Engineer: The target is a DUF3718 domain-containing protein from Thalassotalea, possibly just one domain of it.

Target sequence: MKTLLLTLSLTTTGFLTLLTNHVQATPMDSYLEKSLIAVCKSTMKGNLLNFSRTLKYYHLTDKTIANGLVCNGSEVTEFARKHGAYKIANRLDKHLHSSTSITDIAAVNKMSITFKE

Starting binder: SPKARAENFLQQIIFMLMHLEDQAEEQLKETKKALKEAKKSGASKEEIKALKAEIKLLKAIIKAAKKGKKFVAKLKKIVANN

A model of the two together, with the target as the first chain:
């Protein structure tokens, strides 16, 4: 009983958090840009724990970042490799969609973030 | 330019819809797992009904996010071409 209530609570809370983080903020430009800059910077540093904490703080998933983010002209997985962040690159590789799929809207409409390294 | 700002806004909406879909898919996976365990442990009819309702809602959200991405991508093409 208590375990099931905890499961329901976590599921409900996670769902509400997802909605409030994605619908609540208008305009989304500065918050989303700030969050993605933070992800790119944490990727560049190569610390897996800090990377995980950054994604958790902004409620972002590996799958979304791997398939939707470009940092300074490179897809985030490639960006990680360019900076020697191989643990992060390997983690993100697991979530990559087939980049040859022309029906994948995410693959066509990636968020490109530019920042001073 | 107003055109570039509109395209960037639509691109951000697509990214956020992709994220919503990905999060809903993960929650759906966890809720299905919880339902399987609830049935196995003999949970109440009310608890099972609530889990099934959440699964139905998450499936609807995923479907809506996919349709929303397609719609916004069409709008982005229209803005880009005009």

Analyst: However plausible they seem, all the structures and binding effects here are computed, not measured.

Engineer: The first round changes the binder's Q to L at position 23, Q to E at 27 and A to V at 38. Is that harmful or helpful?

Analyst: Neither; the prediction is roughly neutral. Position 23 trades the target's L18 for its F15 and T61. E27 hydrogen-bonds to the target's T11, which glutamine only rested against, and position 38 has no lasting contact either way. The starting design stays.

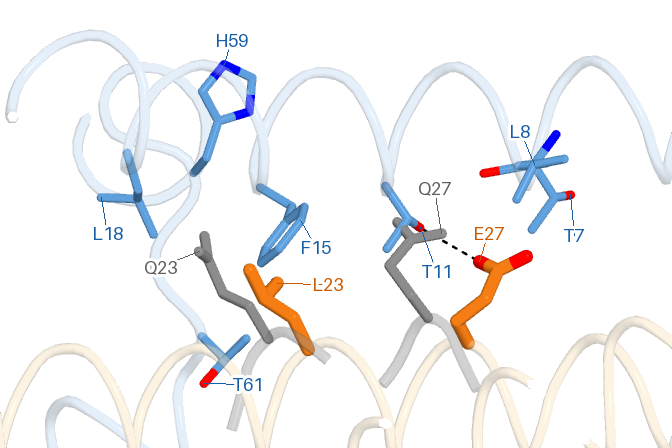
Q to L at 23 and Q to E at 27 near the target's T11, F15, L18 and T61, with old side chains gray, new ones orange and target residues blue. Throughout, dashed lines are the polar contacts of just the one model drawn; a bond that most other predictions lack is treated as absent in the text.

Engineer: Do A to L at position 38 and L to E at 57 reduce the binder's hold?

Analyst: No, the predicted hold is about the same. Neither position engages the target, before or after. The binder shifts, its M16 leaving the target's H22 and its Q23 leaving the target's L18, at no evident cost. Neither mutation is kept.

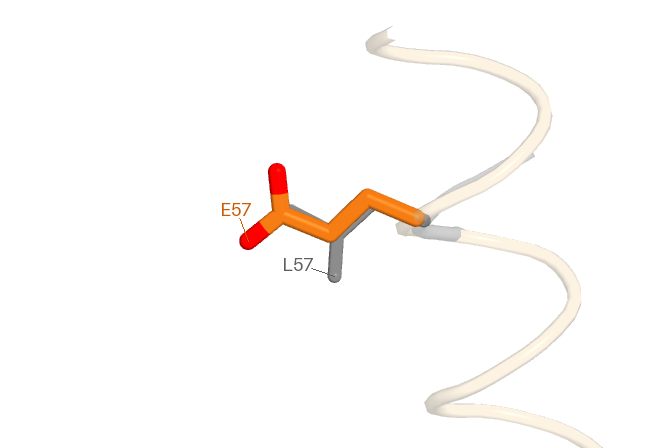
L to E at 57, with the old binder laid onto the new pose and no target residue close enough to draw.

Engineer: Are Q to M at position 11, D to E at 22 and L to M at 51 bad news?

Analyst: Yes, predicted binding suffers, and no reliable pose emerges. On the binder's first helix, Q11 had hydrogen-bonded to the target's K110 backbone, while D22 had a salt bridge to its K63 and a hydrogen bond to its T64. L51 had no stable contact, so I suspect the other two mutations.

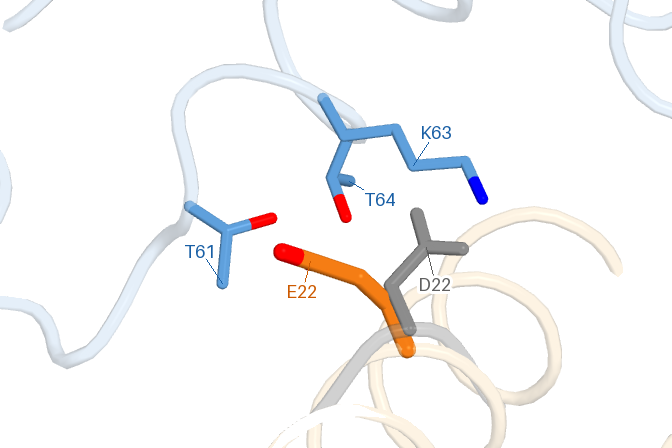
D to E at 22, laid onto the earlier pose beside the target's T61, K63 and T64.

Engineer: I can only afford variants that improve binding. Does Q to F at position 11, with H to E at 19 and E to F at 47, qualify?

Analyst: It doesn't; predicted binding goes down, and the placement is uncertain. Binder H19 had hydrogen-bonded to the target's H59 backbone and T64, and a negative charge may fit poorly there. But the mutations at 11 and at 47, which lay against the target's L4, could also be responsible.

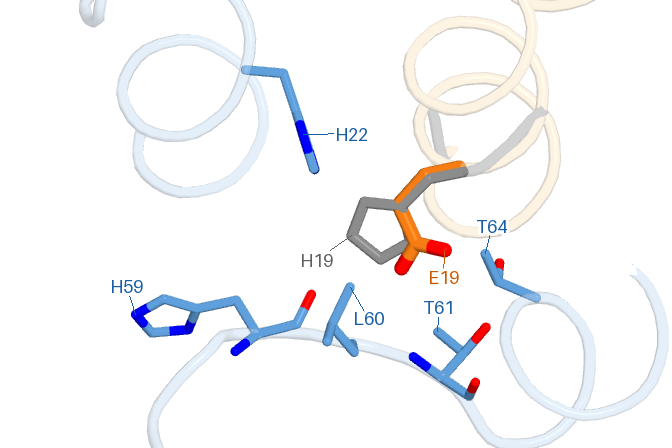
H to E at 19, laid onto the earlier pose near the target's H59, L60 and T64.

Engineer: Are F to Y at position 9 and E to K at 37 harmful or helpful?

Analyst: Helpful, in the prediction. Neither first-helix position has a persistent target contact before or after, and binder Q23 loses touch with the target's L18, so the contacts don't explain the gain. Both mutations carry forward in the best design so far.

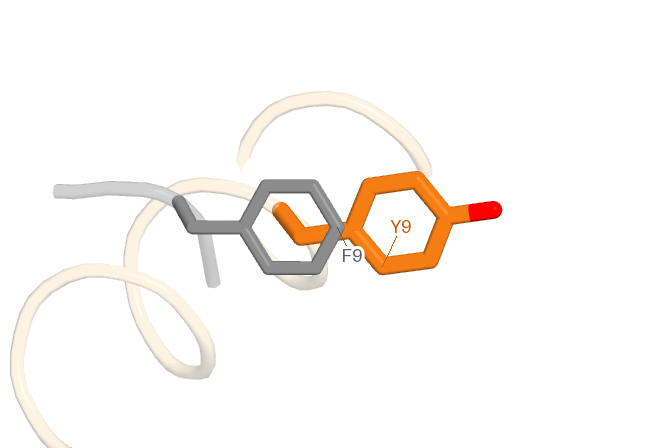
F to Y at 9, with no target residue near enough to show.

Engineer: Do E to N at position 54 and K to Q at 76 loosen the hold?

Analyst: Yes, the modelled hold is reduced. On the binder's second helix, K76 hydrogen-bonds to the target's N109, and the shorter, uncharged glutamine loses that link. Position 54 only grazes the target's L8 in either form, making the lysine's loss the likelier cause.

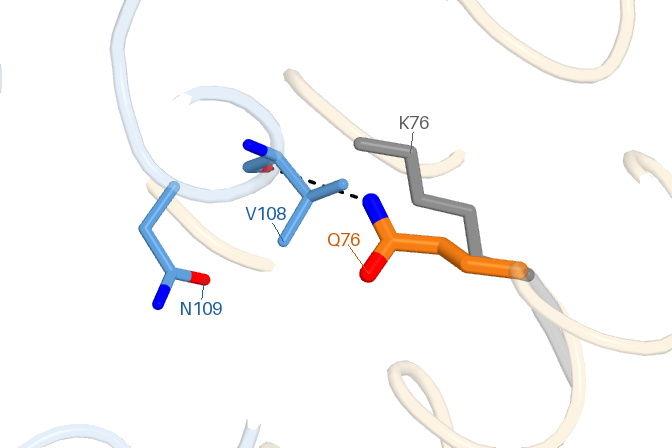
K to Q at 76 beside the target's V108 and N109.

Engineer: Is N to A at position 8, with K to R at 76, bad news?

Analyst: Yes, binding is expected to suffer, with no dependable pose. Binder N8 had no regular contact. Arginine keeps the charge, but its broad, flat tip may not reproduce lysine's bond to the target's N109. Both replacements hint at a preference for lysine, though neither comes alone.

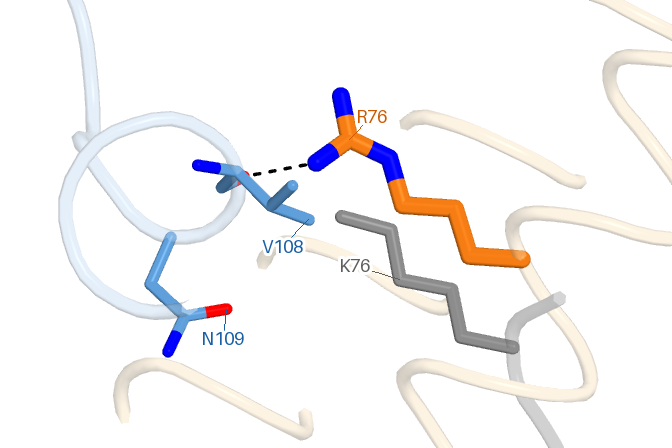
K to R at 76 by the target's V108 and N109.

Engineer: Do Q to W at position 11 and A to I at 50 qualify as an improvement?

Analyst: They don't; predicted binding drops sharply, leaving the pose unresolved. Binder Q11 sits against the target's N109 and M111 while bonding to the K110 backbone, and tryptophan may be too bulky for that spot. Binder A50 had no sustained contact.

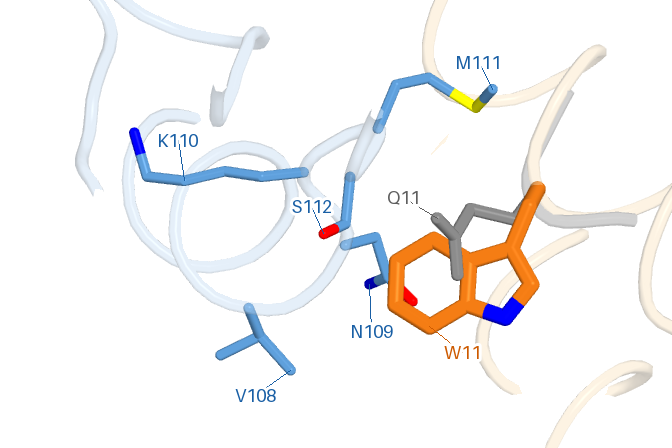
Q to W at 11, laid onto the earlier pose near the target's N109, K110 and M111.

Engineer: Are E to R at position 21, Q to F at 23 and K to V at 69 harmful or helpful?

Analyst: Neither; they are computed to be roughly neutral. V69 settles against the target's I105, which lysine only brushed. F23 swaps a hydrogen bond to the target's H59 backbone for contact with its T61. R21 brings positive charge near the target's K63, and binder M18 leaves the target's T64. Gains and losses may cancel, and nothing is kept.

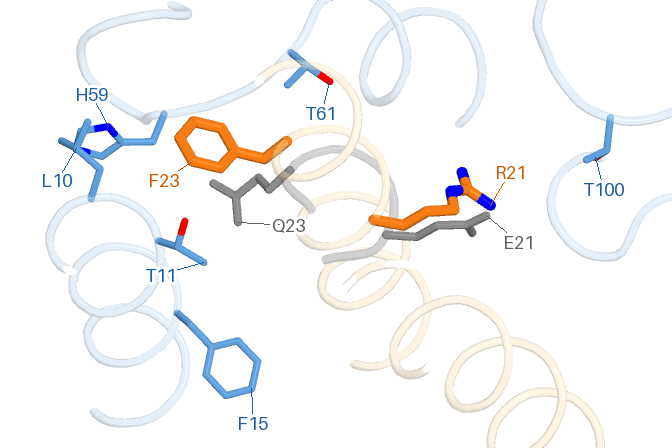
Q to F at 23 and E to R at 21, with the target's F15, H59 and T61.

Engineer: Do M to Y at position 18, A to L at 34 and E to H at 54 reduce the hold?

Analyst: Yes, the predicted hold weakens. Y18 keeps the target's T64 but exchanges its A106 for N109. L34 loses a faint contact with the target's L4, and H54 leans on its L8. The binder shifts and gains hydrogen bonds through Q11, H19 and D22, but loses those from Q23 and K76. New bonds evidently don't guarantee a better fit.

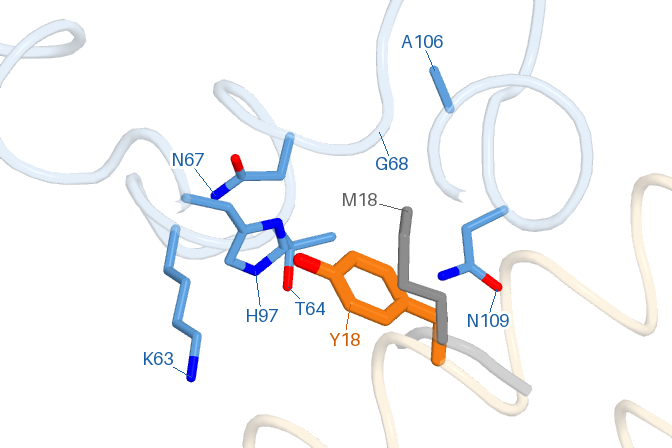
M to Y at 18 among the target's T64, A106 and N109.

Engineer: What about Q to M at position 11 and D to E at 22, now without the mutation at 51? Bad news?

Analyst: Yes, predicted binding suffers badly, with no trustworthy pose, so this pair is damaging by itself. Binder D22 bonds to both the backbone and side chain of the target's T64. Glutamate's extra carbon could spoil that geometry, though methionine's share of the loss remains unknown.

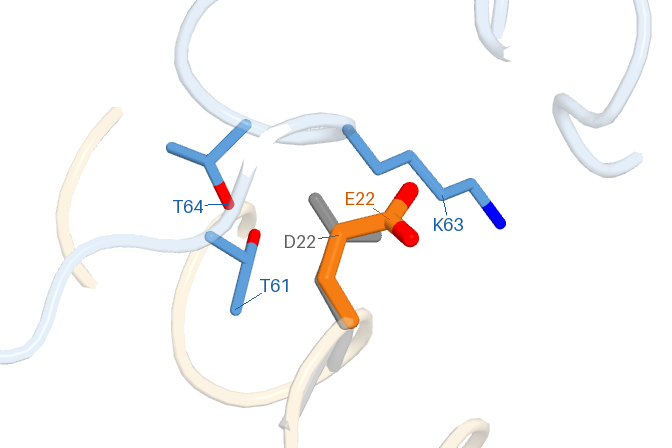
D to E at 22, overlaid on the earlier pose at the target's K63 and T64.

Engineer: Do Q to L at position 11, Q to N at 12 and D to Q at 22 make the cut?

Analyst: They don't; modelled binding falls steeply, and no pose is convincing. Leucine's side chain cannot hydrogen-bond, and glutamine at 22 cannot form the salt bridge to the target's K63. Shortening binder Q12 may also disturb its contacts with the target's D29, L32 and M111. The effects can't be separated.

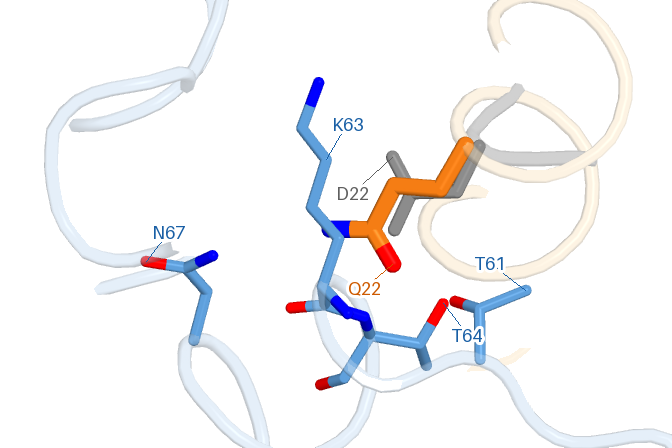
D to Q at 22, laid onto the earlier pose near the target's T61, K63 and T64.

Engineer: Are F to Y at position 15, L to V at 57 and L to S at 58 harmful or helpful?

Analyst: Harmful, by prediction, and the pose is in doubt. Binder F15 nestles among the target's L32, L36, T64, G68 and M111, a largely nonpolar patch where a hydroxyl may be unwelcome. Neither leucine holds the target in the best design so far, though replacing them could unsettle the binder's fold.

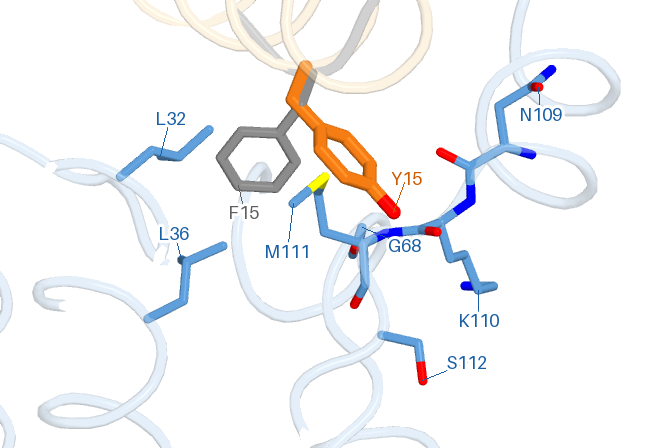
F to Y at 15, laid onto the earlier pose among the target's L32, L36, G68 and M111.

Engineer: Do F to I at position 15 and E to V at 47 weaken the hold?

Analyst: Yes, the predicted hold is greatly reduced, with no reliable placement. Binder E47 hardly reaches the target's M1, which points to position 15. Isoleucine is nonpolar but smaller and branched, suggesting that this patch needs phenylalanine's shape too.

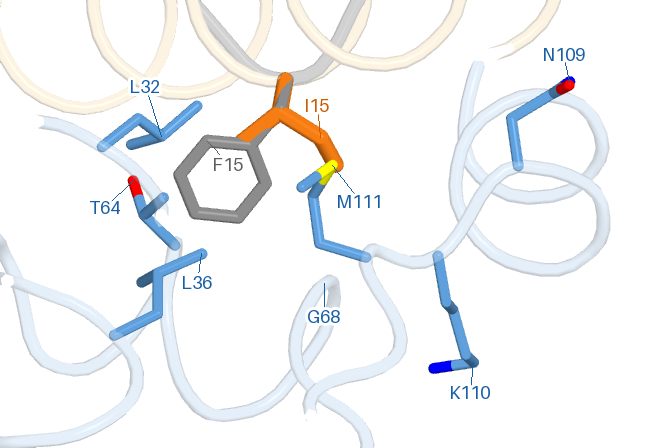
F to I at 15, laid onto the earlier pose by the target's L32, L36, T64 and M111.

Engineer: Are H to F at position 19 and E to K at 25 bad news?

Analyst: Yes, computed binding suffers heavily, and the pose is unsettled. Phenylalanine cannot make histidine's hydrogen bond to the target's H59 backbone. Lysine at 25 replaces a salt bridge to the target's K63 with likely repulsion. Either could explain the loss.

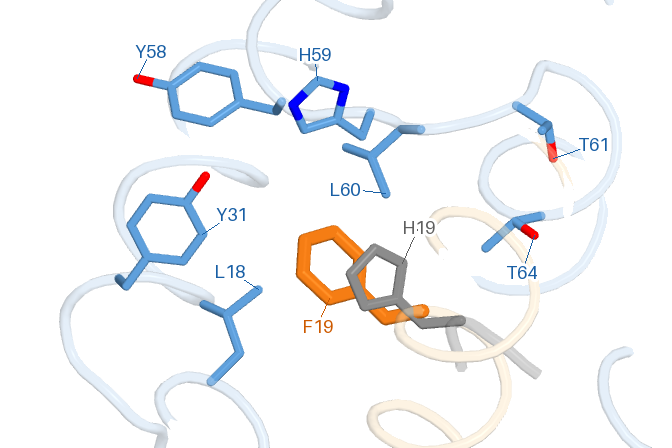
H to F at 19 near the target's H59, L60 and T61.

Engineer: Do I to F at position 14, H to N at 19 and L to I at 57 qualify?

Analyst: They qualify; predicted binding goes up greatly. In a shifted pose, N19 keeps the bond to the target's H59 backbone and adds bonds to its T61, while the binder's backbone at 18 and 19 bonds to its T64. A compact, neutral amide seems suited to this polar stretch. F14 keeps the target's N109 and also reaches its I105, and position 57 stays off the interface. No single mutation can take the credit, and all three join the best design so far.

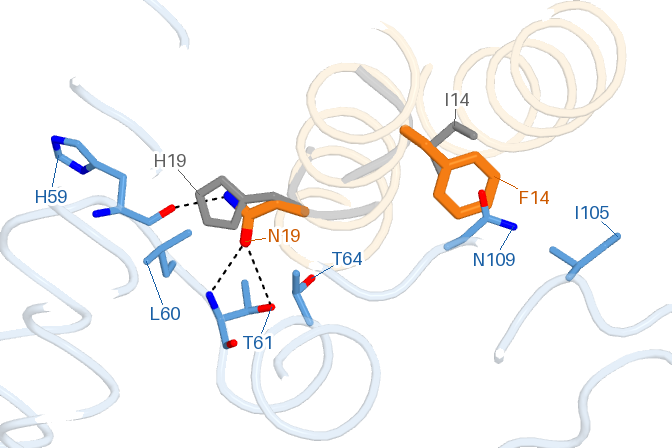
H to N at 19 and I to F at 14 near the target's H59, T61, I105 and N109, with the old binder laid onto the new pose.

Engineer: Are Q to T at position 11 and Q to S at 23 harmful or helpful?

Analyst: Helpful, the prediction says. Binder T11 gives up glutamine's bonds to the target's N109 and K110 backbone and its contact with M111, but still touches N109. S23 loses the bond to the target's H59 and only skims H59 and T61. The smaller side chains may let the binder reseat, since its F14 now meets the target's T103 and D104, and its M18 also meets D104. So glutamine's bonds at 11 are dispensable, and the earlier replacements there may have been too bulky or greasy. Both mutations are kept.

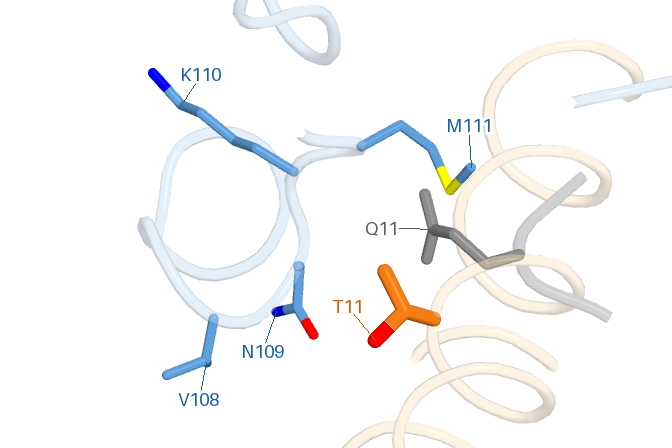
Q to T at 11 beside the target's N109, K110 and M111.

Engineer: Which design is best overall?

Analyst: That one, with a confidently modelled interface and far better predicted binding than the start. Its sequence is: SPKARAENYLTQIFFMLMNLEDSAEEQLKETKKALKKAKKSGASKEEIKALKAEIKILKAIIKAAKKGKKFVAKLKKIVANN

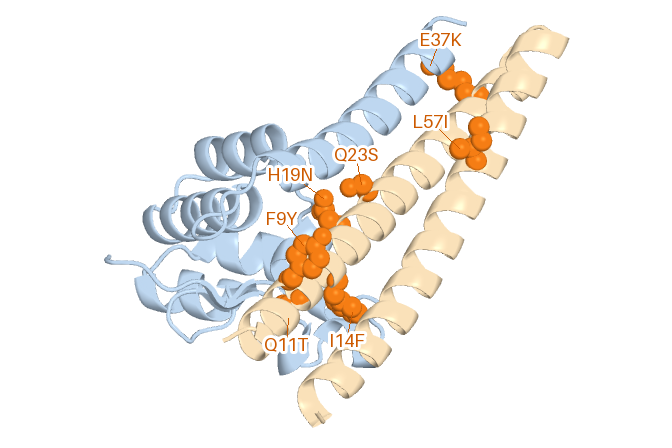
The whole final complex, with the target pale blue, the binder pale orange and side chains that differ from the start as orange spheres.

Engineer: What does this target want from a binder?

Analyst: The predictions favor an interface carried mainly by the first helix. They favor phenylalanine at 15 against the target's L32, L36 and M111, flanked by binder Q12, F14 and M18. The target's stretch from H59 to T64 suits compact polar partners, asparagine at 19 and aspartate at 22, with glutamate at 25 pairing with its K63. Small polar residues do well together at 11 and 23. On the second helix, K76 bonds to the target's N109 and K69 pairs with its D104.

Since the mutations come in groups, the cautions are inferences: avoid large nonpolar residues at 11, tyrosine or isoleucine at 15, glutamate or phenylalanine at 19, longer side chains at 22, positive charge at 25, and replacing the lysine at 76.